# Substitutions in a nanobody against a Flavobacteriales peptidoglycan peptidase

A tyrosine on a β-strand marked the site studied on this peptidoglycan peptidase from unclassified Flavobacteriales. Around it lay isoleucines, a proline and lysines, with a helix presenting a phenylalanine to one side.

Target sequence: MIKLLFLHKSHKPYSFLWLFIIIACANFYCTKNNTLKFQNGDLLFQDLDSSPLCDAIEKVTNSIDDLNFSHVGIITLINKKEYVLEAFVNGVDTIPLKQFLKRSLNQDNEPKVIVGRLKEEFSSYIPKAIENGFELIGKEYDEEFKINNDKFYCSELIYEIFLNSNNNSLFELQPMTYKHDDKIIDIWVEYFNKLGIPVPESEPGINPGGISLSNKINIIHKFY

Starting nanobody sequence: AVQLQASGGGFVQPGGSLRLSCAASGFTFSRILMGWFRQAPGKEREFVSAISLKGGSIYYADSVKGRFTISRDNSKNTVYLQMNSLRAEDTATYYCAAVIGSFFEEEYVPYWGQGTQVTVSS

Computed backbone of the complex, before any changes:
């Protein structure tokens, strides 16, 4: 490529050289940017831009570094292929990591994802949690946000798969709030009214931001 | 260890029929799809058909729809591909695969069987 520039002695080959380098680097760089070595059990905290519900979750949730997470999934490696196990709009299922990362990007085309890893003293719980998660594939998304109804919202799935035989999980349930400034936010009133149930204020639950603050995990990577 | 054993390939004349079988073992969960991909010499591996082992989801590539039928025997963890009205362009090595989710691009497929040859020629 350098010889081609010198042969032409003009800036036109330079422009074409940079164009080819940019295209080649972009393709090669996309594959090289996935050099972070994911492990089973890595937690992916995601800021989804896609609904008023995601925005309402973020408005009433605290998160690490004052970031706004509305979603969480867990890495599972299947024959060295990287998948994310999650409860999303179509229920509990897996999605290829590459597609999980692409569905919510910032202005610089960076995935709006931060990666947490369980501290070593908790890593032994991961194989069973992944096994538990695979047995839940096909369960419906929990639109009611209710614990113990055989349906799962994103962070509820993470709580559930880490339950032990004594019904203790690595992650704790907390009284959930749908309030801002001591009033239940109108979008939540409308949401639960459509479901025909009262707003489950103070009922046990768990949210992605709360998991991100756990002292059982380290943040190991920030895509943005 | 996951194993996928494909069989039933062979030589057949155009318009003929073959039935492929794929037996699976070593899975720890039942929520997978099993299916078939094929590769003609010098070409990329392409999706043919898949079926969920639970539920009723069945998928076909457009090139085989109406001619091929996928079915399963859950008691044996075995999937069958009935191939009718075979054409010369169906000549390929057929690979059994296990697919997680409904993502049928080759790069997302975690498990492959050994291929079985199907040759359609007069």

Structures and effects alike were computed rather than measured, with each effect taken from a comparison of modelled interfaces. Every step modified the current lead, the best design up to that point. Numbering is sequential along each chain, not by an antibody scheme, and residues belong to the nanobody unless labelled as the target's.

## Step 1: Y111H

Y111, at the end of CDR3, rested against target I78 and N79. Replacing it with histidine was predicted to be strongly deleterious. The variant could not be placed reliably on the target, but a smaller, more polar ring plausibly covered the isoleucine less well.

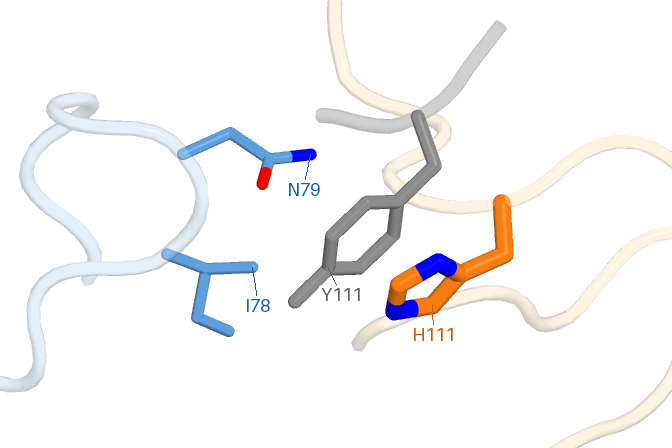
Y111H beside target I78 and N79, with the old side chain in gray, the new one in orange and target residues in blue. Each close-up shows one of several predicted models, with close polar atoms joined by dashes; the text goes by what most predictions agree on, which may be fewer bonds.

## Step 2: F29M+Y108F+P110I

F29 in CDR1 touched target F134. In CDR3, Y108 lay against target P96 and Q99, and P110 against target I78; they also made backbone hydrogen bonds to target Y83 and N79, respectively. The combination came out far behind in the prediction. No dependable binding geometry emerged, and the loss could not be assigned to any one substitution.

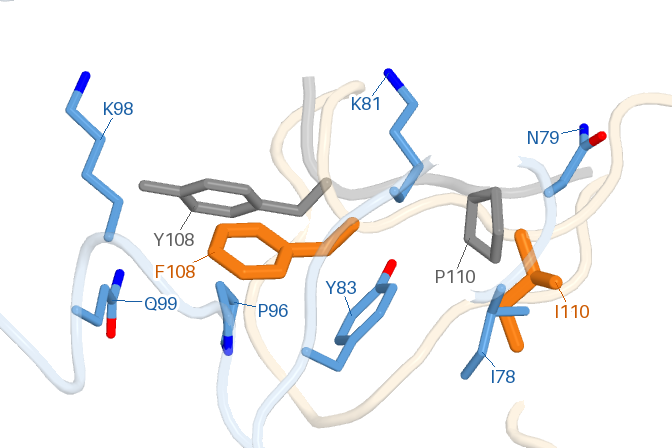
Y108F and P110I, overlaid on the earlier pose, near target I78, N79, Y83 and P96.

## Step 3: Y108M

Methionine alone replaced the tyrosine that met target Y83, P96 and Q99. This was predicted to impair binding, and the new contacts were uncertain. Backbone hydrogen bonding does not require a particular side chain, so the cost may have come from a poor fit of the flexible methionine.

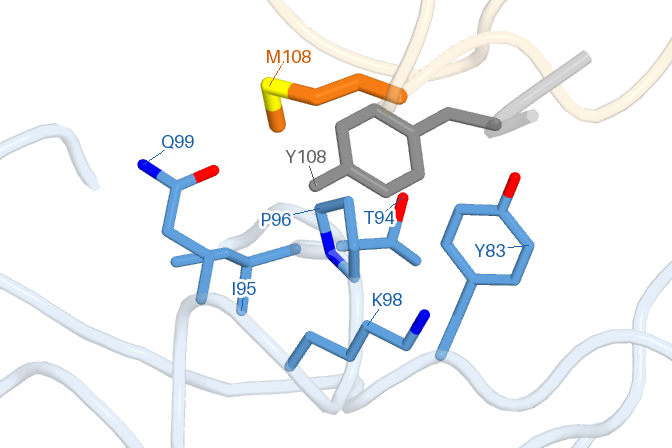
Y108M beside target Y83, P96, K98 and Q99.

## Step 4: F103M

F103 in CDR3 covered a patch formed by target I95, P96 and Q99. The methionine variant fell behind in the prediction, without a well-defined orientation. Both side chains are hydrophobic, which suggested that the patch favored the flat, rigid shape of a ring.

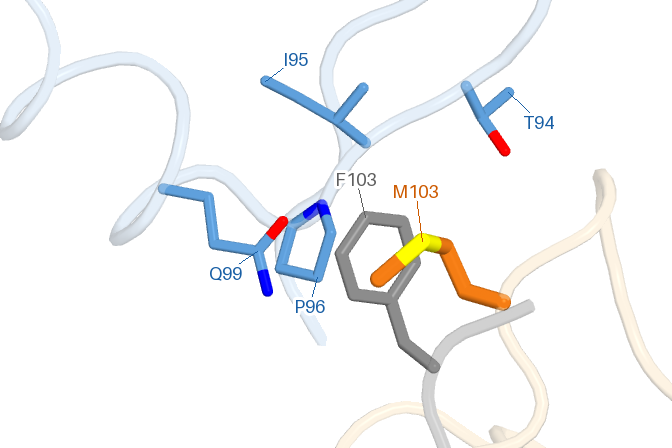
F103M beside target I95, P96 and Q99.

## Step 5: I100F+E107G+Y108D

Within CDR3, I100 contacted target I78 and Y83, while E107 made a salt bridge with target K98 and a backbone hydrogen bond to target K81. Y108 adjoined target Y83, P96 and Q99. Together the substitutions were predicted to impair binding severely, leaving no trustworthy model of the complex. Glycine cannot form the salt bridge and tends to loosen a loop, although its share of the loss was not isolated.

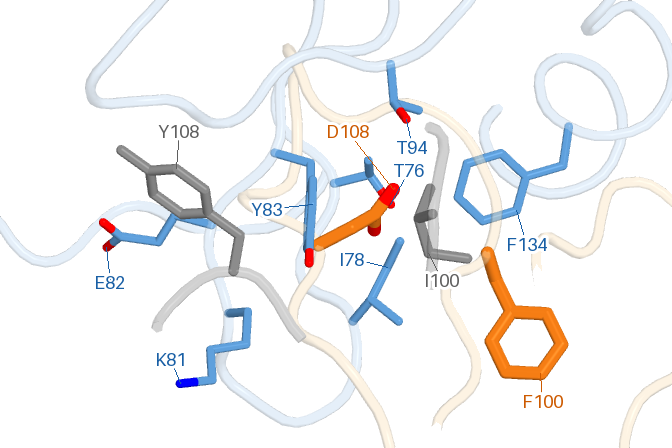
Y108D and I100F, overlaid on the earlier pose, near target I78, K81 and Y83.

## Step 6: V109E

V109 in CDR3 only grazed target K81 and Y83. Glutamate here was predicted to be highly deleterious, and the nanobody's placement became uncertain. Such light contacts did not explain the effect. One possibility was that β-branched valine helped hold the extended backbone through which its neighbors bonded to the target.

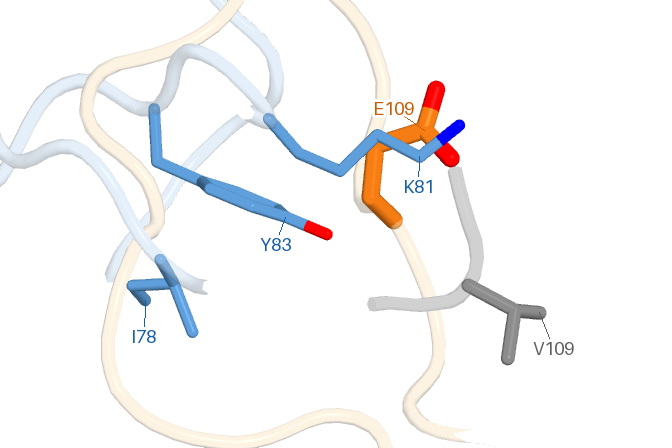
V109E, overlaid on the earlier pose, near target I78, K81 and Y83.

## Step 7: G101Q+F103P+Y111I

G101 in CDR3 brushed target D93 and T94, F103 covered the patch around target P96, and Y111 met target I78 and N79. The prediction put this variant far behind, with no reliable contacts to inspect. Losing the aromatic rings, crowding the glycine position or restricting the loop with proline could each have contributed.

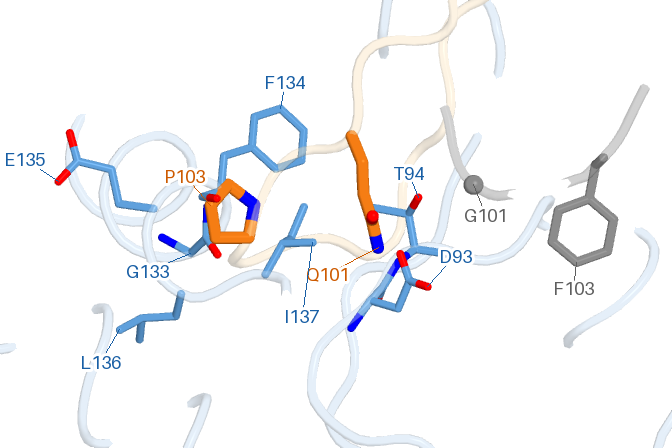
F103P and G101Q, overlaid on the earlier pose, with target D93, T94 and F134.

## Step 8: P110V

P110 sat against target I78 and formed a backbone hydrogen bond to target N79. Valine was predicted to impair binding greatly, so the starting design remained the current lead. The variant's pose was unresolved. Because valine is also small and nonpolar, proline's restraint of the backbone was probably what mattered.

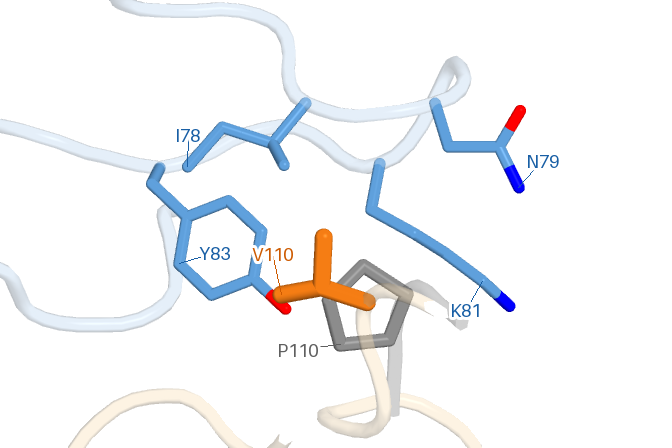
P110V, overlaid on the earlier pose, near target I78, N79 and Y83.

## Step 9: F103Y

This substitution added a hydroxyl to the ring lying on target I95, P96 and Q99. It was predicted to be beneficial, and the variant became the current lead. Y103 covered the same residues with no new hydrogen bond of its own evident, so the contacts alone did not explain the gain. A ring with a polar tip may have suited a hydrophobic patch bordered by glutamine and solvent.

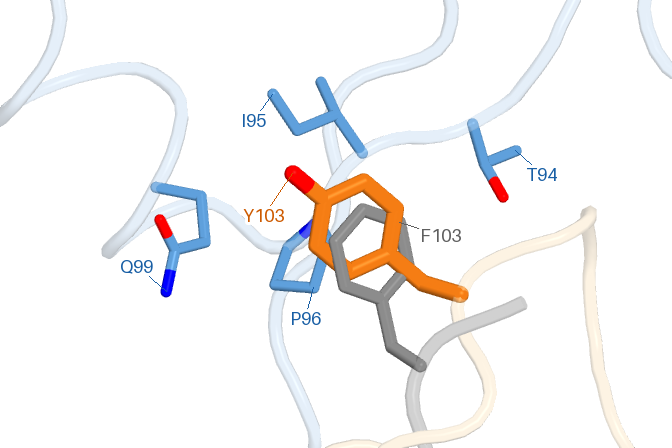
F103Y beside target I95, P96 and Q99.

## Step 10: R31Y+I32F+I58T

In the current lead, R31 of CDR1 lay against target F134 and I137. Neither I32 in CDR1 nor I58 in CDR2 touched the target consistently. The variant came out ahead in the prediction, and all three substitutions were carried forward.

Y31 packed against target F134 and E135 and hydrogen-bonded to the latter, F32 reached target I78, and T58 had no regular partner. Elsewhere, L53 gained contact with target I137, and I100 and P110 with target Y83. In exchange, F29 left target F134, I100 left target I78, and S30 lost a hydrogen bond to target E135. The new rings offered a plausible reason for the gain, though no substitution was tested alone.

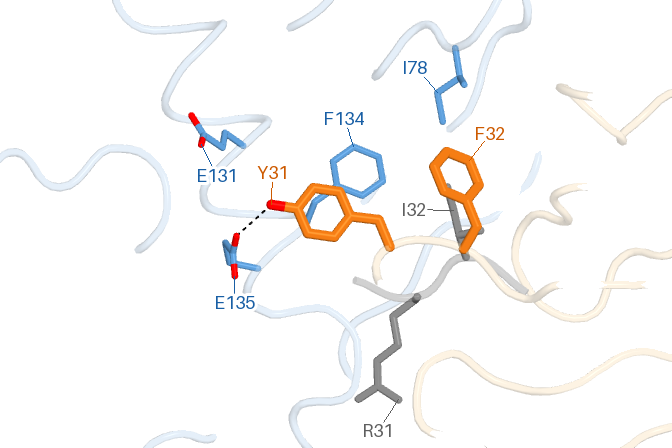
R31Y and I32F near target I78, F134 and E135, with the old nanobody overlaid on the new pose.

## Step 11: Y31E+V109A+P110N

Y31 engaged target F134 and E135, V109 skimmed target K81 and Y83, and P110 met target I78, N79 and Y83. Changing them together was predicted to be strongly deleterious, and no convincing complex resulted. Glutamate might have been repelled by target E135, while the other substitutions altered positions already sensitive in steps 6 and 8.

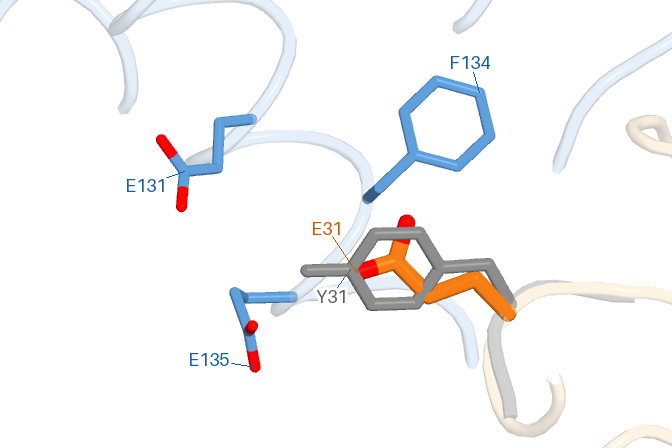
Y31E, overlaid on the earlier pose, near target E131, F134 and E135.

## Step 12: E105D+Y108N+V109Y

E105 in CDR3 had no consistent partner. Y108 contacted target Y83, P96 and Q99, by now with a hydrogen bond to the glutamine, and V109 lay at the fringe of target K81 and Y83. This set finished far behind the current lead in the prediction. Its geometry was uncertain; a bulky ring at 109 may have disturbed the loop, but the other substitutions could not be excluded.

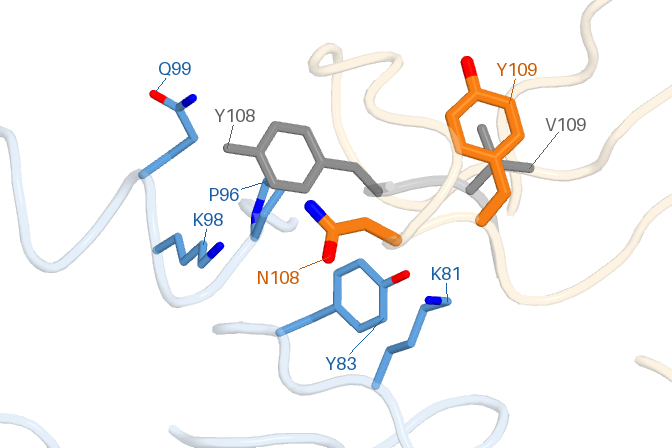
Y108N and V109Y, overlaid on the earlier pose, near target K81, Y83, P96 and Q99.

## Step 13: F32Y+Y103V

F32 leaned on target I78, and Y103 on target I95, P96 and Q99. The pair of substitutions was predicted to impair binding sharply and gave no settled pose. Losing the ring at 103 was a likely cause, in line with step 4, although a hydroxyl near target I78 might also have been costly.

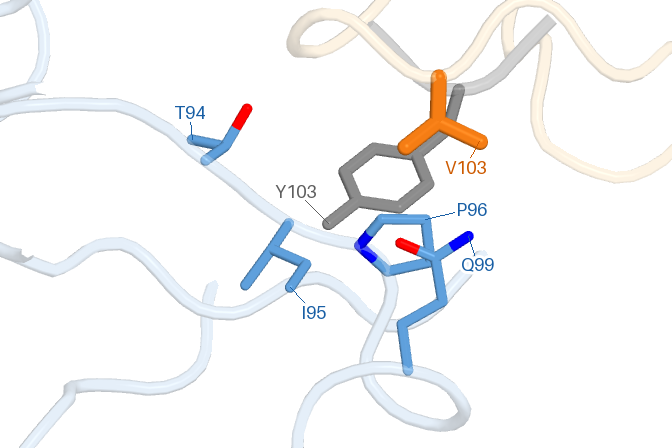
Y103V beside target I95, P96 and Q99.

## Step 14: Y103F+E107H

Y103, on the patch around target P96, reverted to phenylalanine, while histidine replaced the glutamate bonded to target K81 and K98. The result was predicted to be highly deleterious. Its contacts could not be assigned with confidence. The reversion undid a favorable substitution, and histidine, lacking a negative charge, presumably forfeited the salt bridge as well.

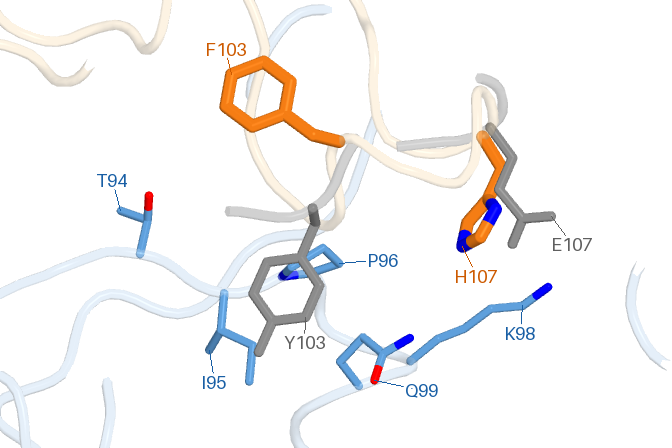
Y103F and E107H, overlaid on the earlier pose, near target I95, P96, K98 and Q99.

## Step 15: L33N+Y108D

L33 in CDR1 made no persistent contact with the target. Y108 packed against target P96 and Q99, with a hydrogen bond to the latter and a backbone hydrogen bond to target Y83. The pair was predicted to improve binding, and this variant became the current lead.

D108 kept the backbone bond and the contact with target P96 but gave up target Q99, while N33 remained unengaged. V109 gained a backbone hydrogen bond to target K81, and I100 reached target I95. A short acidic side chain may have allowed closer backbone pairing near the target's lysines, or N33 may have acted indirectly. Y108D had also appeared in step 5, a reminder that an unfavorable combination says little about each of its members.

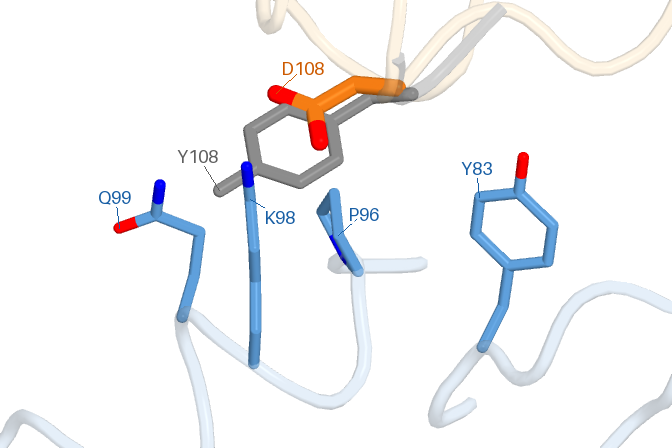
Y108D beside target Y83, P96, K98 and Q99.

## Step 16: L53R+F104L+D108F

L53 in CDR2 touched target I137, F104 in CDR3 had no regular partner, and D108 met target Y83 and P96. The variant came out behind in the prediction and was not retained.

In a shifted pose, R53 packed against target I137 and hydrogen-bonded to its backbone, and L104 reached target L5. F108 kept the backbone bond to target Y83 and covered target P96, K98 and Q99. However, V109 lost its backbone bond to target K81. The added side-chain contacts apparently did not compensate for the altered alignment along the strand.

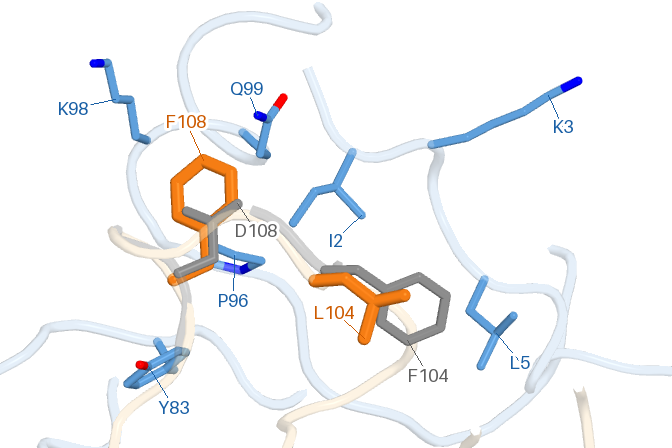
D108F and F104L with target L5, Y83, P96, K98 and Q99.

## The final design

The best design was that of step 15, which carried R31Y+I32F+L33N+I58T+F103Y+Y108D. It came out far ahead of the start in the prediction, with a confidently modelled interface.

Final nanobody sequence: AVQLQASGGGFVQPGGSLRLSCAASGFTFSYFNMGWFRQAPGKEREFVSAISLKGGSTYYADSVKGRFTISRDNSKNTVYLQMNSLRAEDTATYYCAAVIGSYFEEEDVPYWGQGTQVTVSS

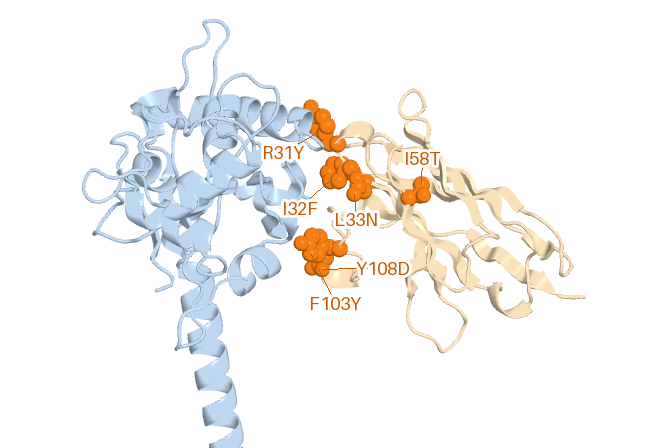
The whole final complex, with the target in pale blue, the nanobody in pale orange and side chains that differ from the start as orange spheres.

## What the predictions favored

The core of the modelled interface was CDR3 residues 107–110, joined by backbone hydrogen bonds to target N79, K81 and Y83. Single substitutions favored valine over glutamate at 109, proline over valine at 110, and tyrosine over histidine at the adjacent 111. At 103, over target I95, P96 and Q99, tyrosine ranked above phenylalanine, and phenylalanine above methionine.

With less certainty, combined substitutions supported glutamate at 107 opposite target K98, a small acidic residue at 108, and aromatics at 31 and 32 against target F134 and I78. Aliphatic L53 and I100 completed the packing. The predictions argued against removing the ring at 103 or the charge at 107, disturbing residues 109–111, and adding side-chain contacts at the expense of backbone pairing.